Fitting a nanobody to the helices and loops of TrbA

A protein surface that mixes greasy side chains with charged groups and exposed backbone poses a problem of balance. A binder gains by covering the nonpolar parts, but it pays for any polar group that it strips of water and leaves without a partner. The surface in this case belonged to the conjugal transfer protein TrbA from Pasteurellaceae, and the binder was a nanobody. All structures and effects on binding described here came from computer prediction, and none was measured in a laboratory.

Target sequence, possibly a single domain of the protein: MPYQELIACNVYAIMQSKNISQNALASKMGVSKSTLSLFMNCKTSPRLEFLSKLAFALDTPLSNLFLPQNLDKQAKYYYINLLANKDTTPETNKTTVIIDLTPEQIRKLQTII

Starting nanobody: QVQLQESGGGLVQAGGSLRLSCAASGSTLTPILMDWDRQAPGKQRELVATILRGGIAFYADSVKGRFTISRDNAKNTVYLQMNSLKPEDTAVYYCNAVYLDRRRTPEEYWGQGTQVTVSS

Here is the predicted structure of the unmutated complex.
Amino acid sequence: MPYQELIACNVYAIMQSKNISQNALASKMGVSKSTLSLFMNCKTSPRLEFLSKLAFALDTPLSNLFLPQNLDKQAKYYYINLLANKDTTPETNKTTVIIDLTPEQIRKLQTII
Amino acid sequence: QVQLQESGGGLVQAGGSLRLSCAASGSTLTPILMDWDRQAPGKQRELVATILRGGIAFYADSVKGRFTISRDNAKNTVYLQMNSLKPEDTAVYYCNAVYLDRRRTPEEYWGQGTQVTVSS
């Protein structure tokens, strides 16, 4: 379940309905513009404290960030673009392997690089 | 090619109910969202309800509490249950589905529409 994308979409919808810019929101939250931008693009894993500051700055209950808001076409396409641009690096497919290699095996690996 | 087929429209008295269906065919992929839009004569098309792949639903203020969007993934079908219908709900209702292809490019598909007419 892409909860972070849903939260970002809800935040976007609330900002549009209240005519609040990202710059104004970041200033009111006391965070940098880049910090808010990373959250809005789902590049961070926000803590509950960050979400509480966000809801307070938007003058909305914290629960509204998690529940479906009125979705207009702008918010719909914002959500679509978040999913289209999501990092697809398969972190859950990574496996850490610890192996001992001979010098010959190391040389073979270096030819691939 | 994805094709969307709406059904379930018709004439109903105010206070009545209808259930719209939209069957998707032509792809083995699951759409990232499906929605219902409507367009009344002389008005712009408006978003009525959206359901995300995970089952979370969104509604326009004008239909909250009266309309319910749902999906049946086994049948690749989305539904719109419309209760307590009002004359202002009269419109052509369009099904929409958005897919991500293998390159994660969004592709949007529309049905032909189904007429809903609510008499007073």

Residues are numbered sequentially along each chain, not by an antibody convention. Each candidate was made from the best design so far, called the parent, and compared with it.

The first candidate carried Gly54Arg in the nanobody's CDR2 loop. The starting design had no reliable placement on the target, so Gly54 had no known partners. The candidate scored below it and was dropped. Its placement was just as uncertain, leaving no contacts to explain the result.

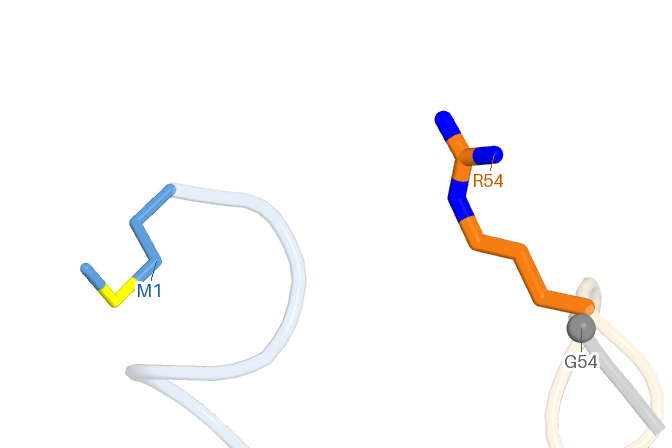
Gly54Arg near target Met1, with the old side chain in gray, the new one in orange and target residues in blue. Here and below, any dashes link polar atoms that lie close in one sampled model; the description keeps to bonds found in a majority of the models.

Phe58Trp + Val98Tyr changed CDR2 and CDR3, again at residues with no assignable contacts. Predicted affinity rose, and the candidate became the parent. The nanobody now had a defined position, with Trp58 against the target's Pro68, Gln69 and Asn70 loop and Tyr98 against its helical Lys76, Tyr77 and Ile80. The larger rings may have supplied two anchors, although their separate contributions were unknown.

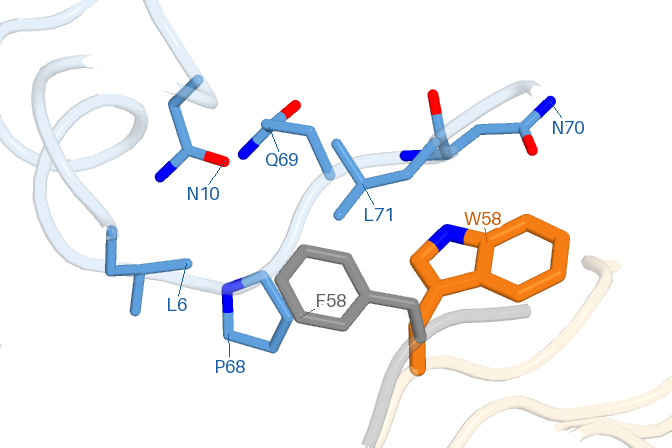
Phe58Trp beside target Pro68, Gln69, Asn70 and Leu71.

Leu33Phe altered a CDR1 residue that rested on target Lys76. This candidate scored above the parent and replaced it. Phe33 kept that contact and also reached Leu71, Tyr79 and Ile80, suggesting that a broad ring covered this largely nonpolar patch more fully than leucine.

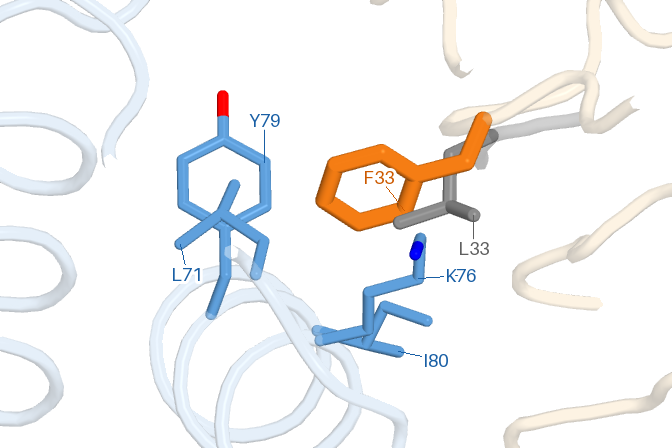
Leu33Phe with target Leu71, Lys76, Tyr79 and Ile80.

In Asp35Asn + Tyr98Asp, the nanobody gave up the CDR1 aspartate that formed a salt bridge with target Lys76 and the ring that lay on Lys76, Tyr77 and Ile80. Predicted affinity fell sharply, and the parent stood. The binder shifted, bringing Trp58 onto Leu71. Asn35 hydrogen-bonded to Lys76, while Asp98 took over the salt bridge and touched Ile80, but not Tyr77. Relocating the charge apparently could not make up for the lost ring and original pairing.

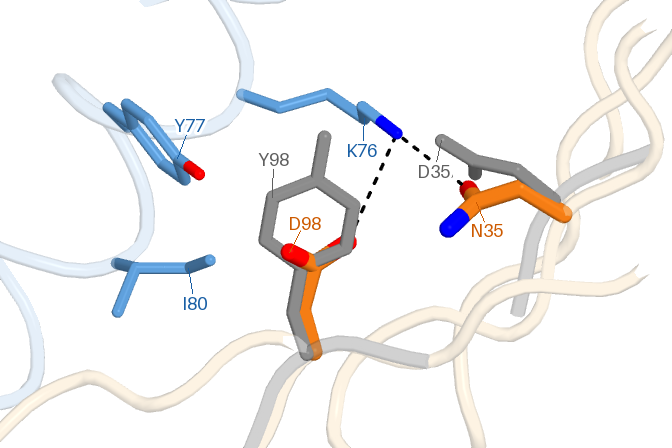
Asp35Asn + Tyr98Asp by target Lys76, Tyr77 and Ile80, with the old binder overlaid on the new pose.

Leu52Glu + Pro106Phe replaced a CDR2 leucine that grazed target Met1, Leu6 and Pro68, and a CDR3 proline that sat on Tyr77 and Ile80. The pair scored below the parent and was discarded. Yet Glu52 packed against and hydrogen-bonded to Tyr79, Phe106 added Asn81, Thr50 met Lys76, and Trp58 bonded to the Gln69 backbone. Burying a charge or removing proline's rigidity may have cost more than these contacts returned.

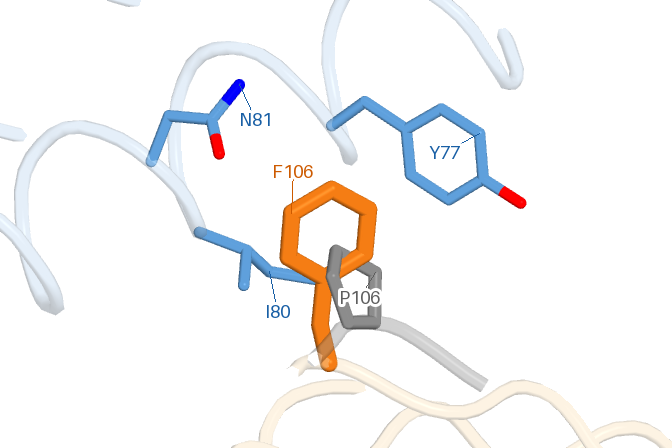
Pro106Phe against target Tyr77, Ile80 and Asn81.

Trp58Met exchanged the ring lying along target Pro68, Gln69 and Asn70 for a flexible chain. Predicted affinity fell, so tryptophan stayed. Met58 touched the same residues plus Leu71, and the binder's Thr50 gained a hydrogen bond to Lys76. A rigid, flat face probably suited this loop better, despite methionine's extra partner.

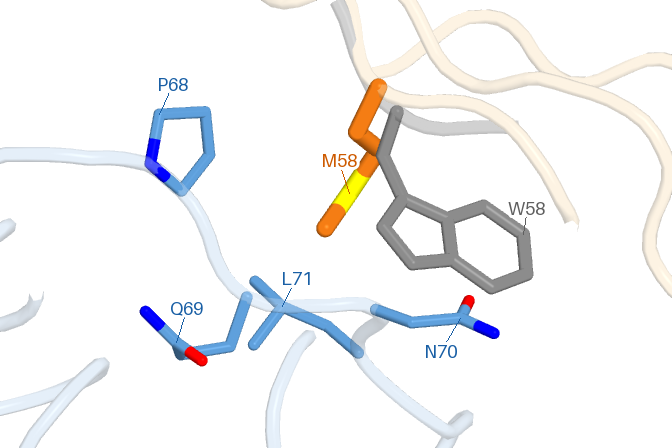
Trp58Met along target Pro68, Gln69, Asn70 and Leu71.

Ala57Pro concerned a CDR2 residue that only brushed target Pro68. The candidate scored above the parent and was carried forward. Pro57 made the same marginal contact, so its own packing offered no explanation. Proline restricts the backbone and may have held CDR2 in a useful shape.

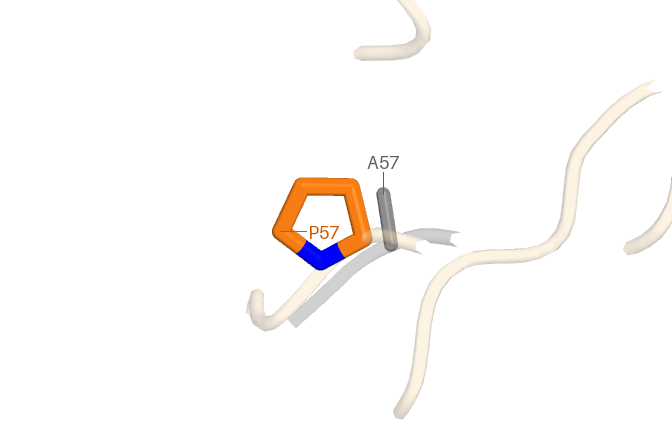
Ala57Pro, with no target residue close enough to be drawn.

Leu52Gly removed a side chain that, in this parent, nestled against target Met1, Leu6 and Pro68. A steep fall in predicted affinity followed, and leucine was retained. Gly52 kept only a faint contact with Met1. The mutation probably left a nonpolar gap and loosened the loop as well.

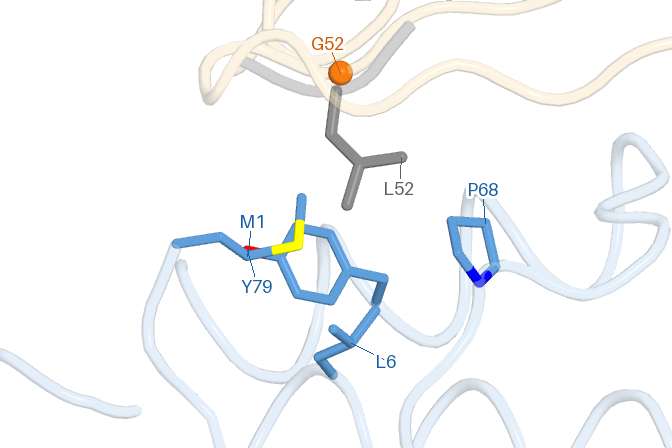
Leu52Gly facing target Met1, Leu6, Pro68 and Tyr79.

Tyr98Phe took the hydroxyl off the ring covering target Lys76, Tyr77 and Ile80. Predicted affinity was essentially unchanged, and the parent kept its place. Phe98 met the same residues, which suggested that the ring did the work and the hydroxyl added little.

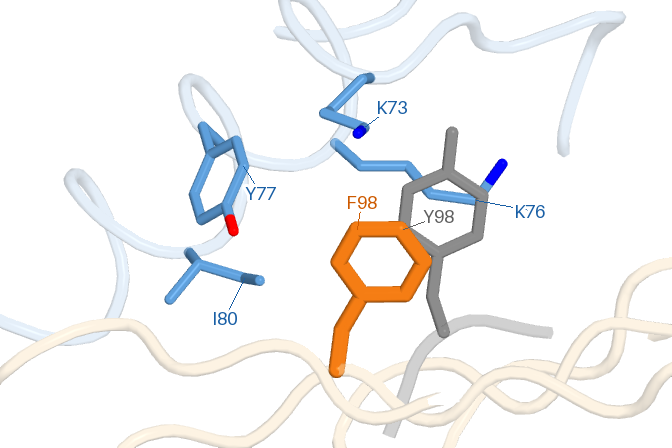
Tyr98Phe with target Lys73, Lys76, Tyr77 and Ile80.

With Leu52Pro, another residue took the leucine's place against target Met1, Leu6 and Pro68. It scored below the parent and was set aside. Pro52 made no lasting contact, and the binder's Ile56 lost its hold on Met1. As with glycine, lack of reach was a likely cause, though the contacts did not show why proline cost less.

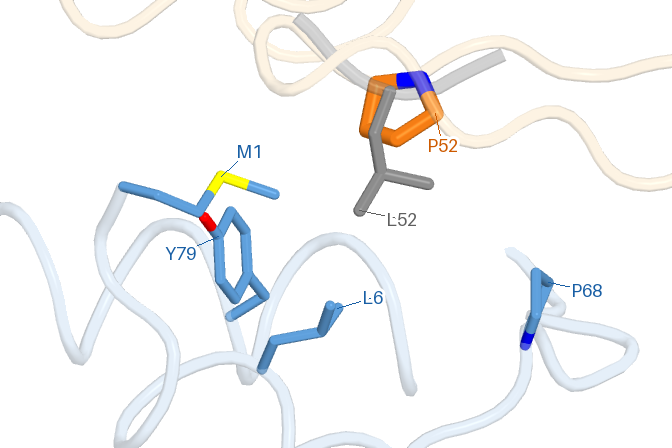
Leu52Pro facing target Met1, Leu6, Pro68 and Tyr79.

Phe33Leu restored the starting residue where the ring had touched target Leu71, Lys76, Tyr79 and Ile80. The candidate scored far below the parent, and the model could no longer place it reliably. Phe33 stayed, and appeared to be a central anchor. An earlier parent had docked with leucine here, so the size of the penalty seemed to depend on the rest of the binder.

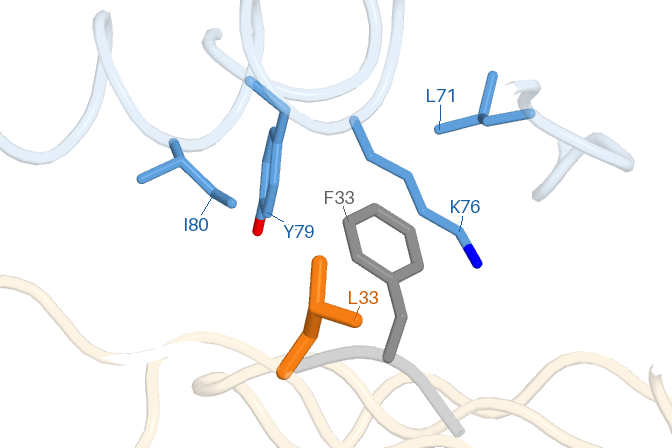
Phe33Leu with target Leu71, Lys76, Tyr79 and Ile80.

Asp35Trp + Tyr98Phe changed both the salt-bridge partner of target Lys76 and the ring on Lys76, Tyr77 and Ile80. Predicted affinity fell a long way, no dependable binding mode remained, and the pair was rejected. Since Tyr98Phe alone had been neutral in this parent, Trp35 was the likely cause. It removed the lysine's countercharge and probably crowded the site.

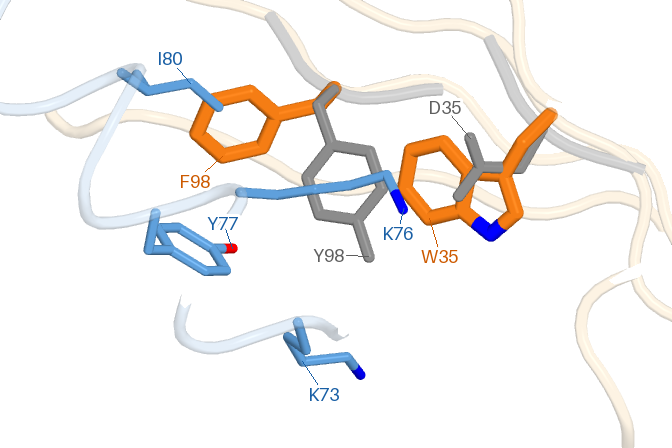
Asp35Trp + Tyr98Phe, overlaid on the parent's pose, near target Lys73, Lys76, Tyr77 and Ile80.

Thr50Tyr enlarged a CDR2 residue that scarcely reached target Lys76. Predicted affinity rose, making this the new parent. Tyr50 packed against Pro68, Leu71 and Lys76 and hydrogen-bonded to the backbone of Gln69, although the binder's Leu52 lost contact with Met1. Tyrosine seemed to fill the space between loop and helix while giving a backbone polar group a partner.

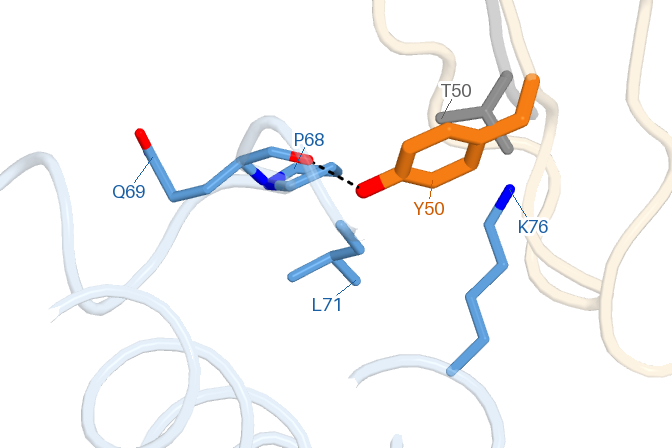
Thr50Tyr among target Pro68, Gln69, Leu71 and Lys76.

Leu52Ile + Glu108Phe came next. Leu52 now lay on target Pro68 and Tyr79, while Glu108 in CDR3 packed against Lys73, formed a salt bridge with it and hydrogen-bonded to Tyr77. The candidate scored above the parent and succeeded it. Ile52 touched Met1 and Tyr79, and Phe108 rested on Lys73 without either polar bond. Elsewhere, Tyr50 gained packing on Gln69 and Tyr98 on Lys73, while Ile56 left Met1. Improved packing may have outweighed polar bonds that competed with water, but neither mutation was tested alone.

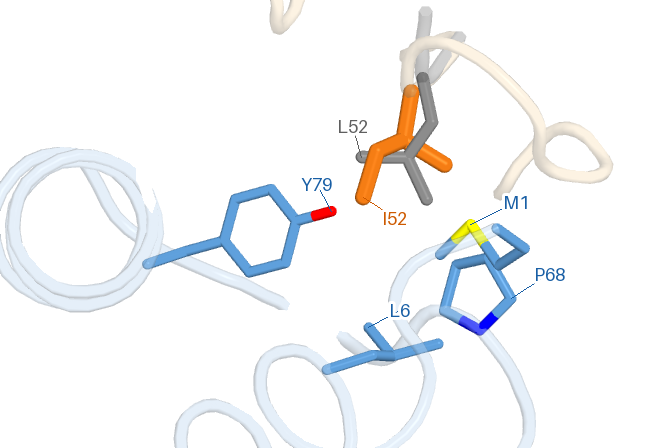
Leu52Ile facing target Met1, Leu6, Pro68 and Tyr79.

Arg102Lys swapped one positive residue for another at a CDR3 position with no persistent target contact. The two designs scored about level, and arginine remained. Lys102 found no steady partner either, consistent with a position outside the interface.

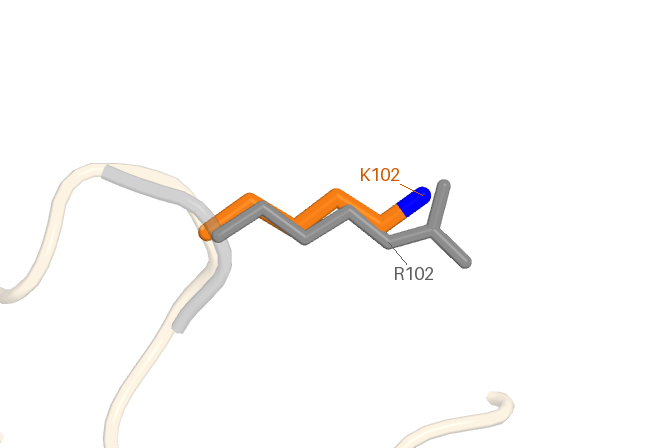
Arg102Lys, with no target residue close enough to be drawn.

Asp35Glu + Trp58Ser lengthened the acid paired with target Lys76 and removed the ring on Pro68, Gln69 and Asn70. Predicted affinity fell heavily, the placement became uncertain, and the parent was kept. Serine presumably could not cover the loop, and glutamate may have misplaced the charge, but the two effects could not be separated.

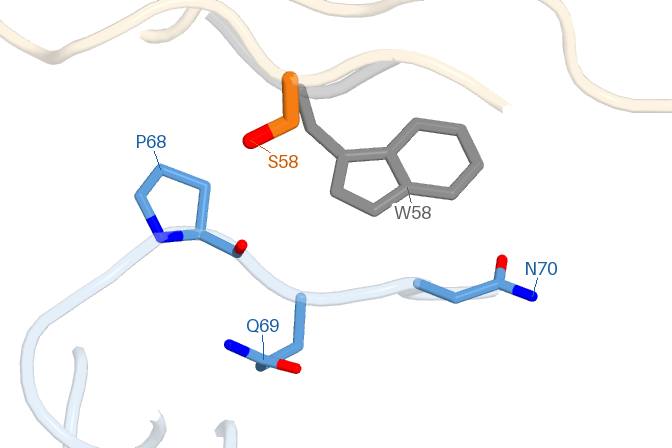
Asp35Glu + Trp58Ser, overlaid on the parent's pose, showing position 58 by target Pro68, Gln69 and Asn70.

The best design therefore carried Leu33Phe + Thr50Tyr + Leu52Ile + Ala57Pro + Phe58Trp + Val98Tyr + Glu108Phe. Its predicted affinity stood far above that of the start, and its interface was modelled with confidence.

Final nanobody: QVQLQESGGGLVQAGGSLRLSCAASGSTLTPIFMDWDRQAPGKQRELVAYIIRGGIPWYADSVKGRFTISRDNAKNTVYLQMNSLKPEDTAVYYCNAYYLDRRRTPEFYWGQGTQVTVSS

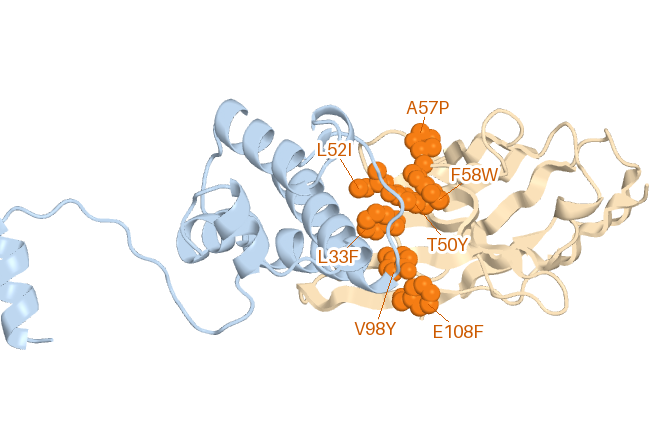
The final complex, with the target in pale blue, the binder in pale orange and side chains that differ from the start as orange spheres.

The predictions favored aromatic rings gathered around target Lys76 and its neighbors: Phe33 on Leu71, Tyr79 and Ile80, Tyr50 between loop and helix, and tyrosine or phenylalanine at 98 along the helix. Trp58 covered the loop from Pro68 to Asn70. Asp35 supplied the countercharge to Lys76, and every candidate that changed it fared far worse, though always alongside another mutation. The salt bridge to Lys73, by contrast, could be given up in the design bearing Ile52 and Phe108.

The model also preferred a branched nonpolar side chain at binder position 52 and proline at 57. Ile32, Leu100 and Pro106 extended the cover around target Ile80, Ile56 touched Pro68, and Arg104 bonded to the backbone of Leu83 and Ala84, although none of these was varied alone. The predictions argued against shrinking the rings at 33 or 58, putting glycine or proline at 52, introducing bulk at 35, or moving the negative charge from 35 to 98.